# Side-chain substitutions in a minibinder against an Actinomycetes transposase

A tryptophan displayed on a helix is the most distinctive residue of this site on an Actinomycetes transposase. A methionine lies two turns earlier, preceded by a loop containing leucine, lysine and arginine. The starting minibinder, 63 residues long, lays two helices across this surface.

Target sequence: MDSVQLELPIAPLRHPGPLGARLSIQERFEAFHQLNPWILDQLEALTADCVDRGLKRVGIGMLFEVLRWQYGRATHGEPWKLNNDFRSRYVRTLLELHPEWSPLFETRGLRSA

Starting design: SEYRGVLEYAQPVLREQIKVVKETGSAELKELSRNIYNAFLEVLEEDPAIQEELRAFYEKLLQ

The predicted pose of the binder on its target:
Amino acid sequence: MDSVQLELPIAPLRHPGPLGARLSIQERFEAFHQLNPWILDQLEALTADCVDRGLKRVGIGMLFEVLRWQYGRATHGEPWKLNNDFRSRYVRTLLELHPEWSPLFETRGLRSA
Amino acid sequence: SEYRGVLEYAQPVLREQIKVVKETGSAELKELSRNIYNAFLEVLEEDPAIQEELRAFYEKLLQ
């Protein structure tokens, strides 16, 4: 069963302590990202793999569900609790890093028009 | 079509996931595989023929 694999780091989600309701969604996202930097790395790797395979369309929901599966396998079923508002923040960050991926993602419904 | 690549990406992903679900009997992993399947169907909404290919593929996997 032992095989050599290039595994991307996946770890149990770390949640910021009570941050209070006064923090913006962006501030909460940044705190969450600082504790879980691997999530963006994994989404970037998944997106790059889709591009390498020739996909012309993906969805952020699609990528998150694939990542959620990998998380459940790697952490043996640790809870996956991620604020849905963070999904659009991850897309924005990915597109800042990779502007050429903009046609790949469906952009309808994004708030920053 | 723009969407055949999505189908080709999805098929091996779902095949491996259903294999694991059957091997483990895990209700949690079964729910996760269904969520991924639904996410793929959502991306394919604009190409009903490709979407239907994925539905047929998934139903066969569940047998």

All structures and binding outcomes here are computer predictions, not measurements. Each variant is made from the best design so far and compared with it.

## 1. G5P

The G5P variant's affinity is estimated to be higher than that of the starting design. Glycine, early in the binder's first helix, only grazes target L55, whereas proline rests against G54 and L55. The ring plausibly adds nonpolar surface while stiffening the helix start. Elsewhere, binder E45 gains a salt bridge to target R108, and binder Y9 leaves target M62. G5P is carried forward.

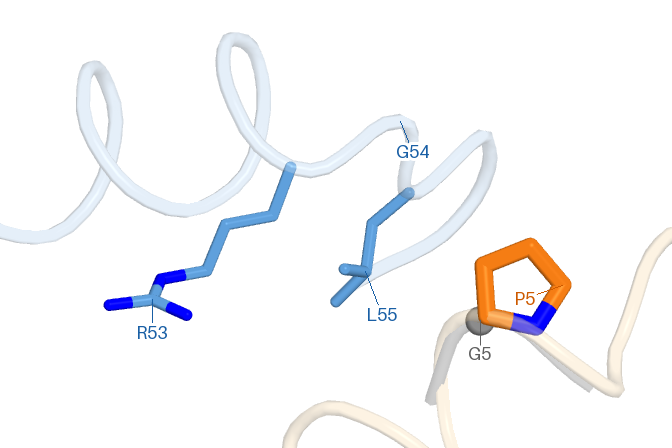
G5P beside target R53, G54 and L55, with the old side chain gray, the new one orange and target residues blue. Only one of the repeated predictions is pictured each time, with dashes for its possible hydrogen bonds; a bond that most other predictions lack is treated as absent in the text.

## 2. P5R

With P5R included, the binder is expected to underperform the best design so far. Arginine still reaches target G54 and L55, although the E45 bridge to target R108 disappears. Touching these loop residues seems insufficient, and proline's rigidity may matter. Proline stays.

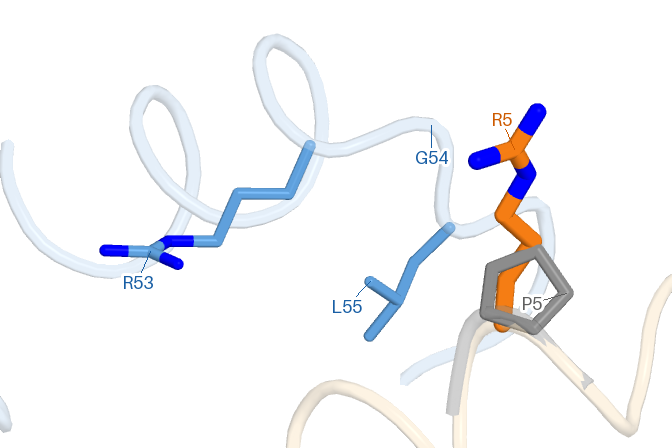
P5R beside target R53, G54 and L55.

## 3. V20K

On this prediction, V20K would leave binding about the same. Valine in the first helix contacts target W69 and R73, while lysine keeps only W69. Its methylene chain may substitute adequately for valine against the indole ring. The substitution is not adopted.

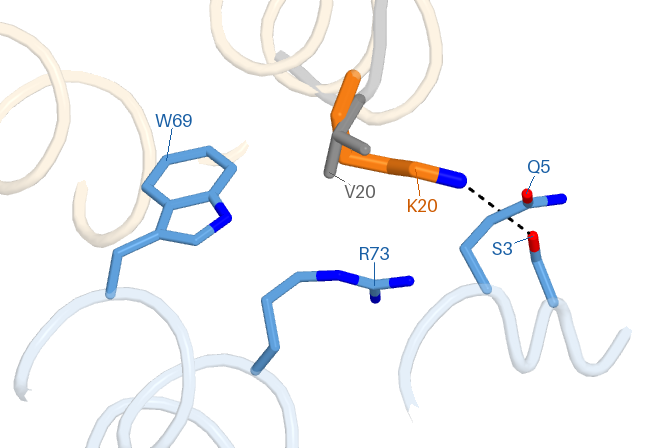
V20K with target S3, Q5, W69 and R73.

## 4. S33R, A39L and F40H

This variant behaves in the model as a severely compromised binder, with no reliable placement on the target. In the second helix, S33 had brushed target W69, while A39 and F40 lay against target M62. Crowding or added polarity around the methionine could be responsible, but the substitutions cannot be judged separately. All are discarded.

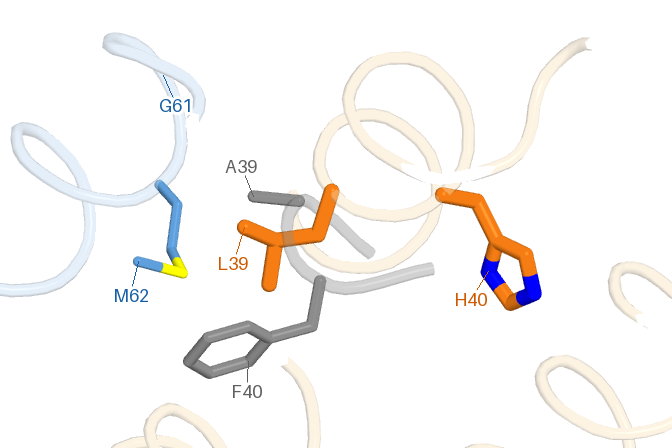
A39L and F40H near target G61 and M62.

## 5. P5I

For the P5I variant, predicted affinity falls sharply. Isoleucine keeps target L55 but loses G54, and binder V6 and V43 come away from target L55 and M62, respectively. Hydrophobicity alone apparently cannot replace proline's compact ring, so proline remains.

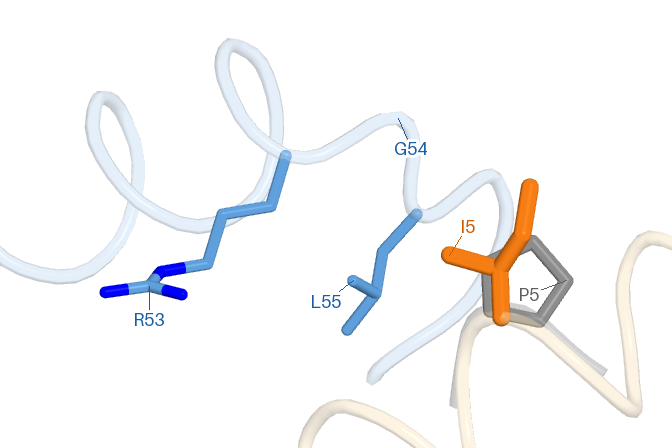
P5I beside target R53, G54 and L55.

## 6. Y9V, L32Q and E46D

This variant is predicted to bind the target much worse. In the first helix, valine retains tyrosine's contacts with target R53 and L55 but misses C50. In the second, glutamine keeps target R68 but gives up leucine's contact with W69. Binder D46, in a loop, forms salt bridges with target R57 and R108, which glutamate had at most grazed. Lost nonpolar contact probably outweighs these ion pairs, though no substitution is isolated. None is kept.

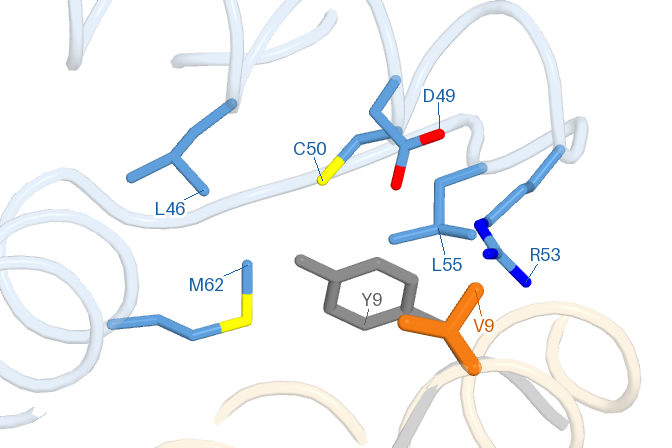
Y9V among target L46, D49, C50, R53, L55 and M62.

## 7. Y9F

The Y9F variant's affinity is estimated to be lower than that of the best design so far. Phenylalanine meets target C50, R53 and L55 just as tyrosine does, while binder Y3 and V43 lose target R57 and M62, respectively. The hydroxyl seems useful, but the local contacts do not show why. Tyrosine is retained.

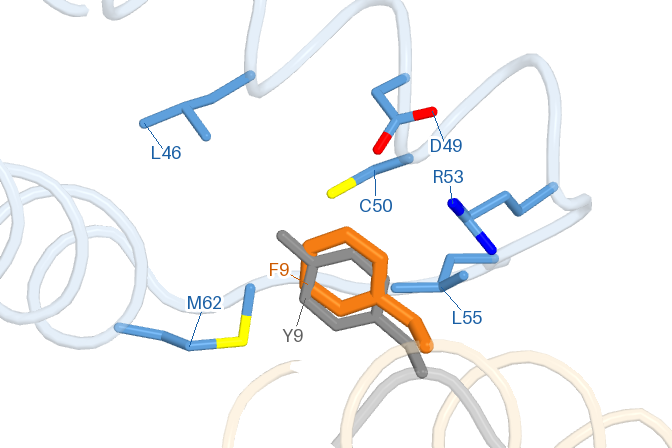
Y9F among target L46, D49, C50, R53, L55 and M62.

## 8. P5S

As long as P5S is included, the binder is expected to fall far short of the best design so far. Serine only skims target G54, L55 and K56, and the E45 bridge to target R108 is lost. Small and polar, it offers neither proline's nonpolar surface nor its backbone restraint, which may explain the drop. P5S is set aside.

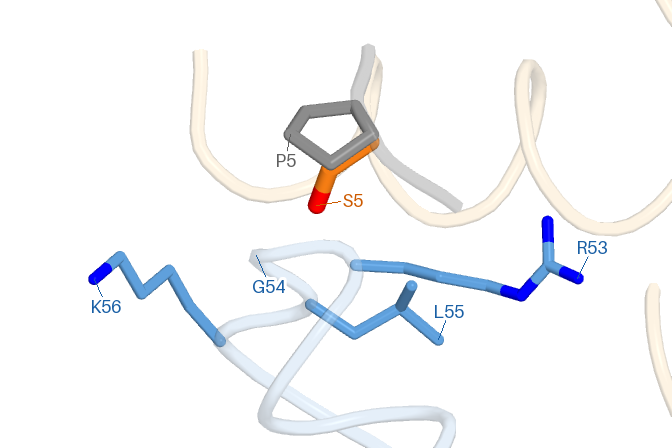
P5S beside target R53, G54, L55 and K56.

## 9. V6A, Y9K and I36K

On this prediction, these substitutions would make binding far weaker, and no dependable complex emerges. Binder V6 and Y9 had covered target L55, while I36 in the second helix met target E65, V66 and W69. Lysines plausibly suit these largely nonpolar contacts poorly, although individual effects are unknown. The variant is dropped.

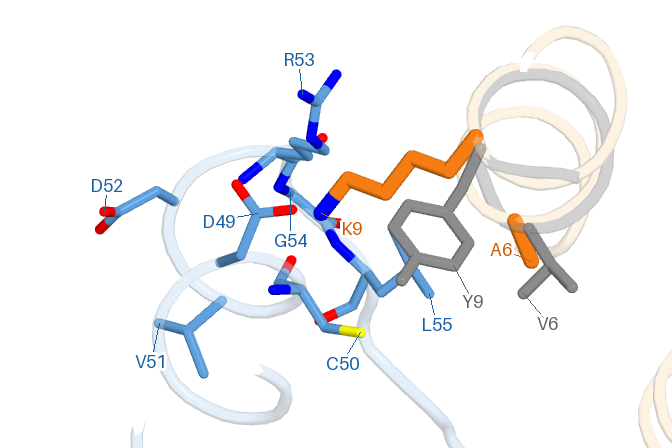
Y9K and V6A laid onto the earlier design's pose, near target residues D49 to L55.

## 10. V43T

Variant V43T behaves in the model as a weaker binder. Valine, late in the second helix, contacts target M62, whereas threonine lies against R57 and V58 instead. The side chains are similar in shape, suggesting that the methionine prefers a methyl neighbor to a hydroxyl. Valine stays.

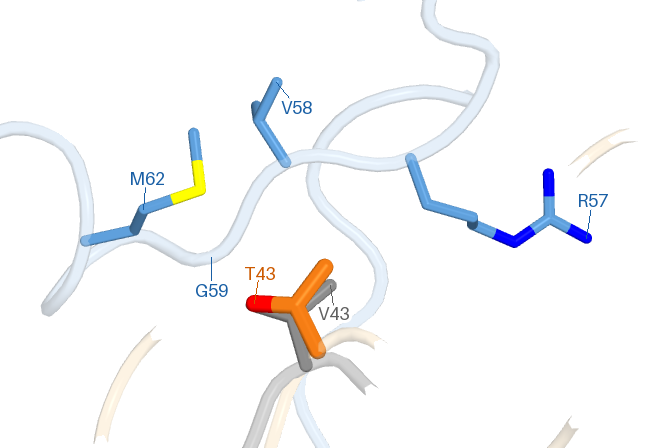
V43T with target R57, V58, G59 and M62.

## 11. L29Y

For the L29Y variant, predicted affinity rises. Both leucine and tyrosine, in the second helix, contact target W69 and R73. An aromatic ring may offer the indole and guanidinium groups a broader face, but the unchanged partners leave this uncertain. Binder E46 also settles against target R108 as E45 loses its bridge there, and binder V21 leaves W69. L29Y is carried forward.

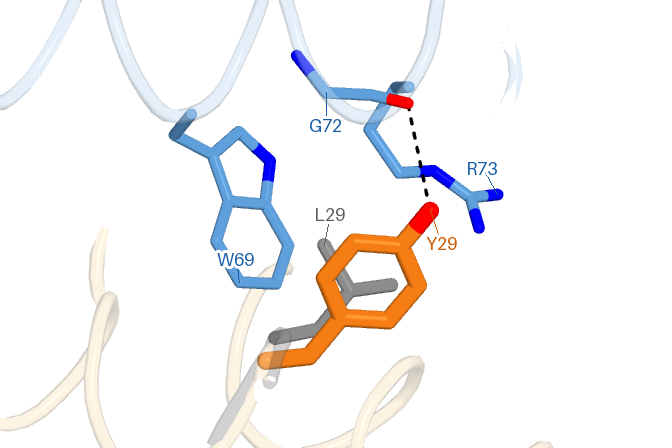
L29Y beside target W69, G72 and R73.

## 12. I36R, E45Y and E46Q

This variant is predicted to bind much worse and finds no convincing position. Binder I36 had lain against target E65, V66 and W69, and E46 against R108, while E45 had no stable partner. Arginine may disrupt the nonpolar center, and removing acids may reduce attraction to target arginines; these effects cannot be separated. None is adopted.

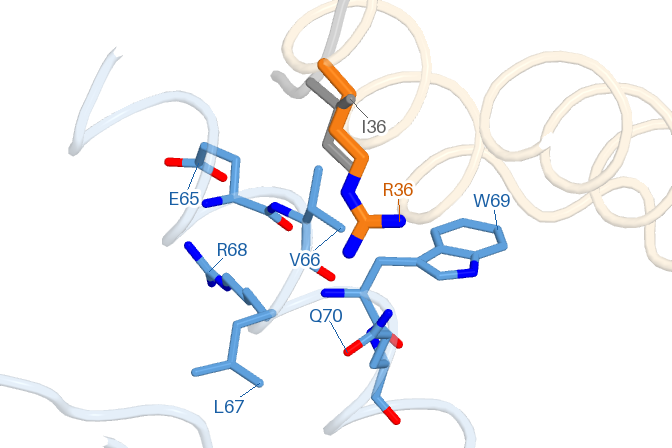
I36R laid onto the earlier design's pose, near target residues E65 to Q70.

## 13. N35D

The N35D variant's affinity is estimated to be lower than that of the best design so far. Asparagine in the second helix lightly touches target E65 and R68. Aspartate forms a salt bridge with R68 but also brings its negative charge close to E65, and repulsion plausibly dominates. Asparagine remains.

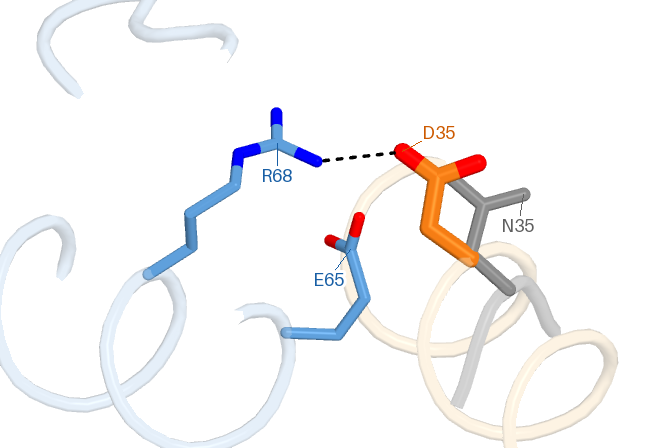
N35D near target E65 and R68.

## 14. E2D, V20I and Y29E

With these substitutions included, the binder is expected to outbind the best design so far. In the binder's N-terminal loop, D2 touches target K56, replacing glutamate's salt bridges to R57 and R108. I20 keeps target R73 but not W69, and E29 holds neither of tyrosine's contacts with these residues.

Meanwhile, binder V13 reaches W69, binder Q17 hydrogen-bonds to it, and binder F40 takes over from I36 against target V66. A reseating of the helices may explain the gain, which cannot be credited to any one substitution. All three are carried forward.

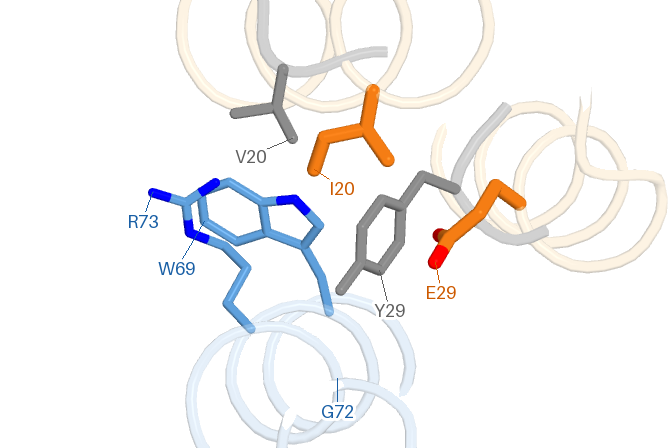
V20I and Y29E near target W69, G72 and R73.

## 15. F40D

On this prediction, F40D would make binding far weaker, leaving no credible bound arrangement. Phenylalanine had covered target M62 and V66. Aspartate removes that nonpolar surface and probably places a poorly solvated charge near target E65. Phenylalanine is kept.

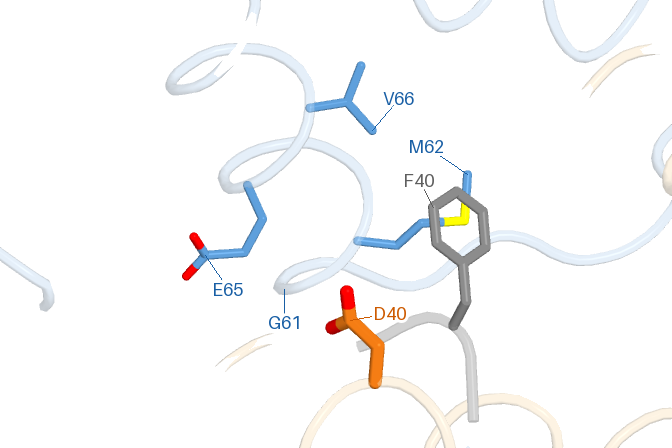
F40D laid onto the earlier design's pose, near target G61, M62, E65 and V66.

## 16. Y9R

Variant Y9R behaves in the model as a greatly impaired binder that cannot be reliably placed. Tyrosine had nestled among target C50, R53, L55 and M62. A flexible cation likely fits this mostly nonpolar patch badly and may be repelled by R53. The substitution is not kept.

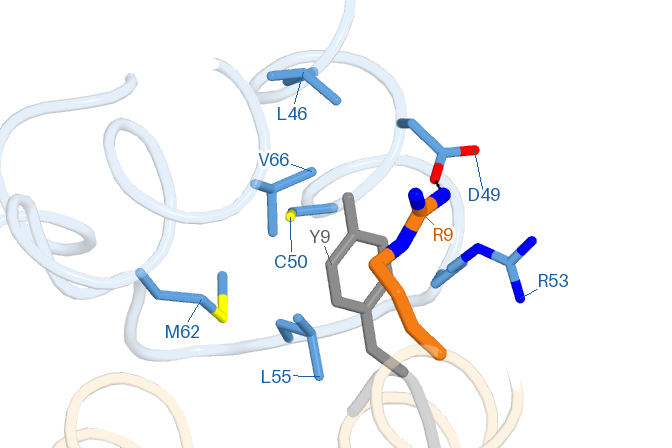
Y9R among target L46, D49, C50, R53, L55, M62 and V66.

## What the target wants from a binder

The best design overall is variant 14, carrying E2D, G5P, V20I and L29E relative to the start. It is predicted to bind far better than the starting design, with a confidently modelled interface.

Final design: SDYRPVLEYAQPVLREQIKIVKETGSAEEKELSRNIYNAFLEVLEEDPAIQEELRAFYEKLLQ

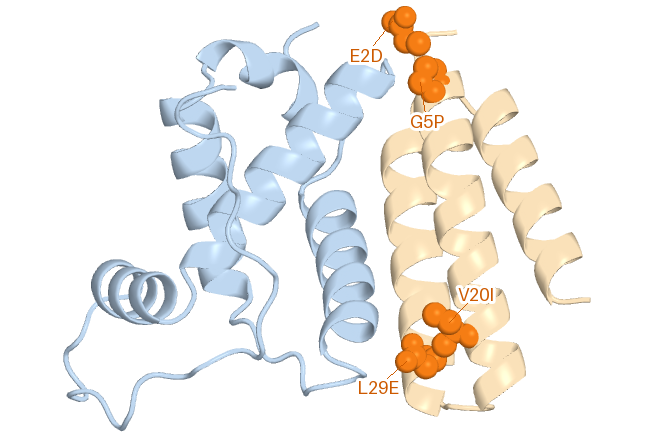
The final complex, with the target pale blue, the binder pale orange and side chains that differ from the start as orange spheres.

At the target loop, the predictions favor proline at binder position 5, against G54 and L55, and tyrosine at position 9, against C50, R53, L55 and M62. Even phenylalanine is a poorer replacement for that tyrosine. Around target M62, they favor nonpolar side chains, specifically phenylalanine at 40 and valine at 43.

Target W69 is surrounded by binder V13, E16, Q17, L32 and I36. Keeping 32 and 36 hydrophobic appears preferable, though they were changed only in combinations. Positions 20 and 29 are more tolerant, and position 35 does better with neutral asparagine than with aspartate. At the edge, binder E45 and E46 pair with target R108 and R111, but their contribution is not isolated.

The predictions argue against charge at positions 9 and 40, against an acid beside target E65, and against trading nonpolar contact for extra salt bridges.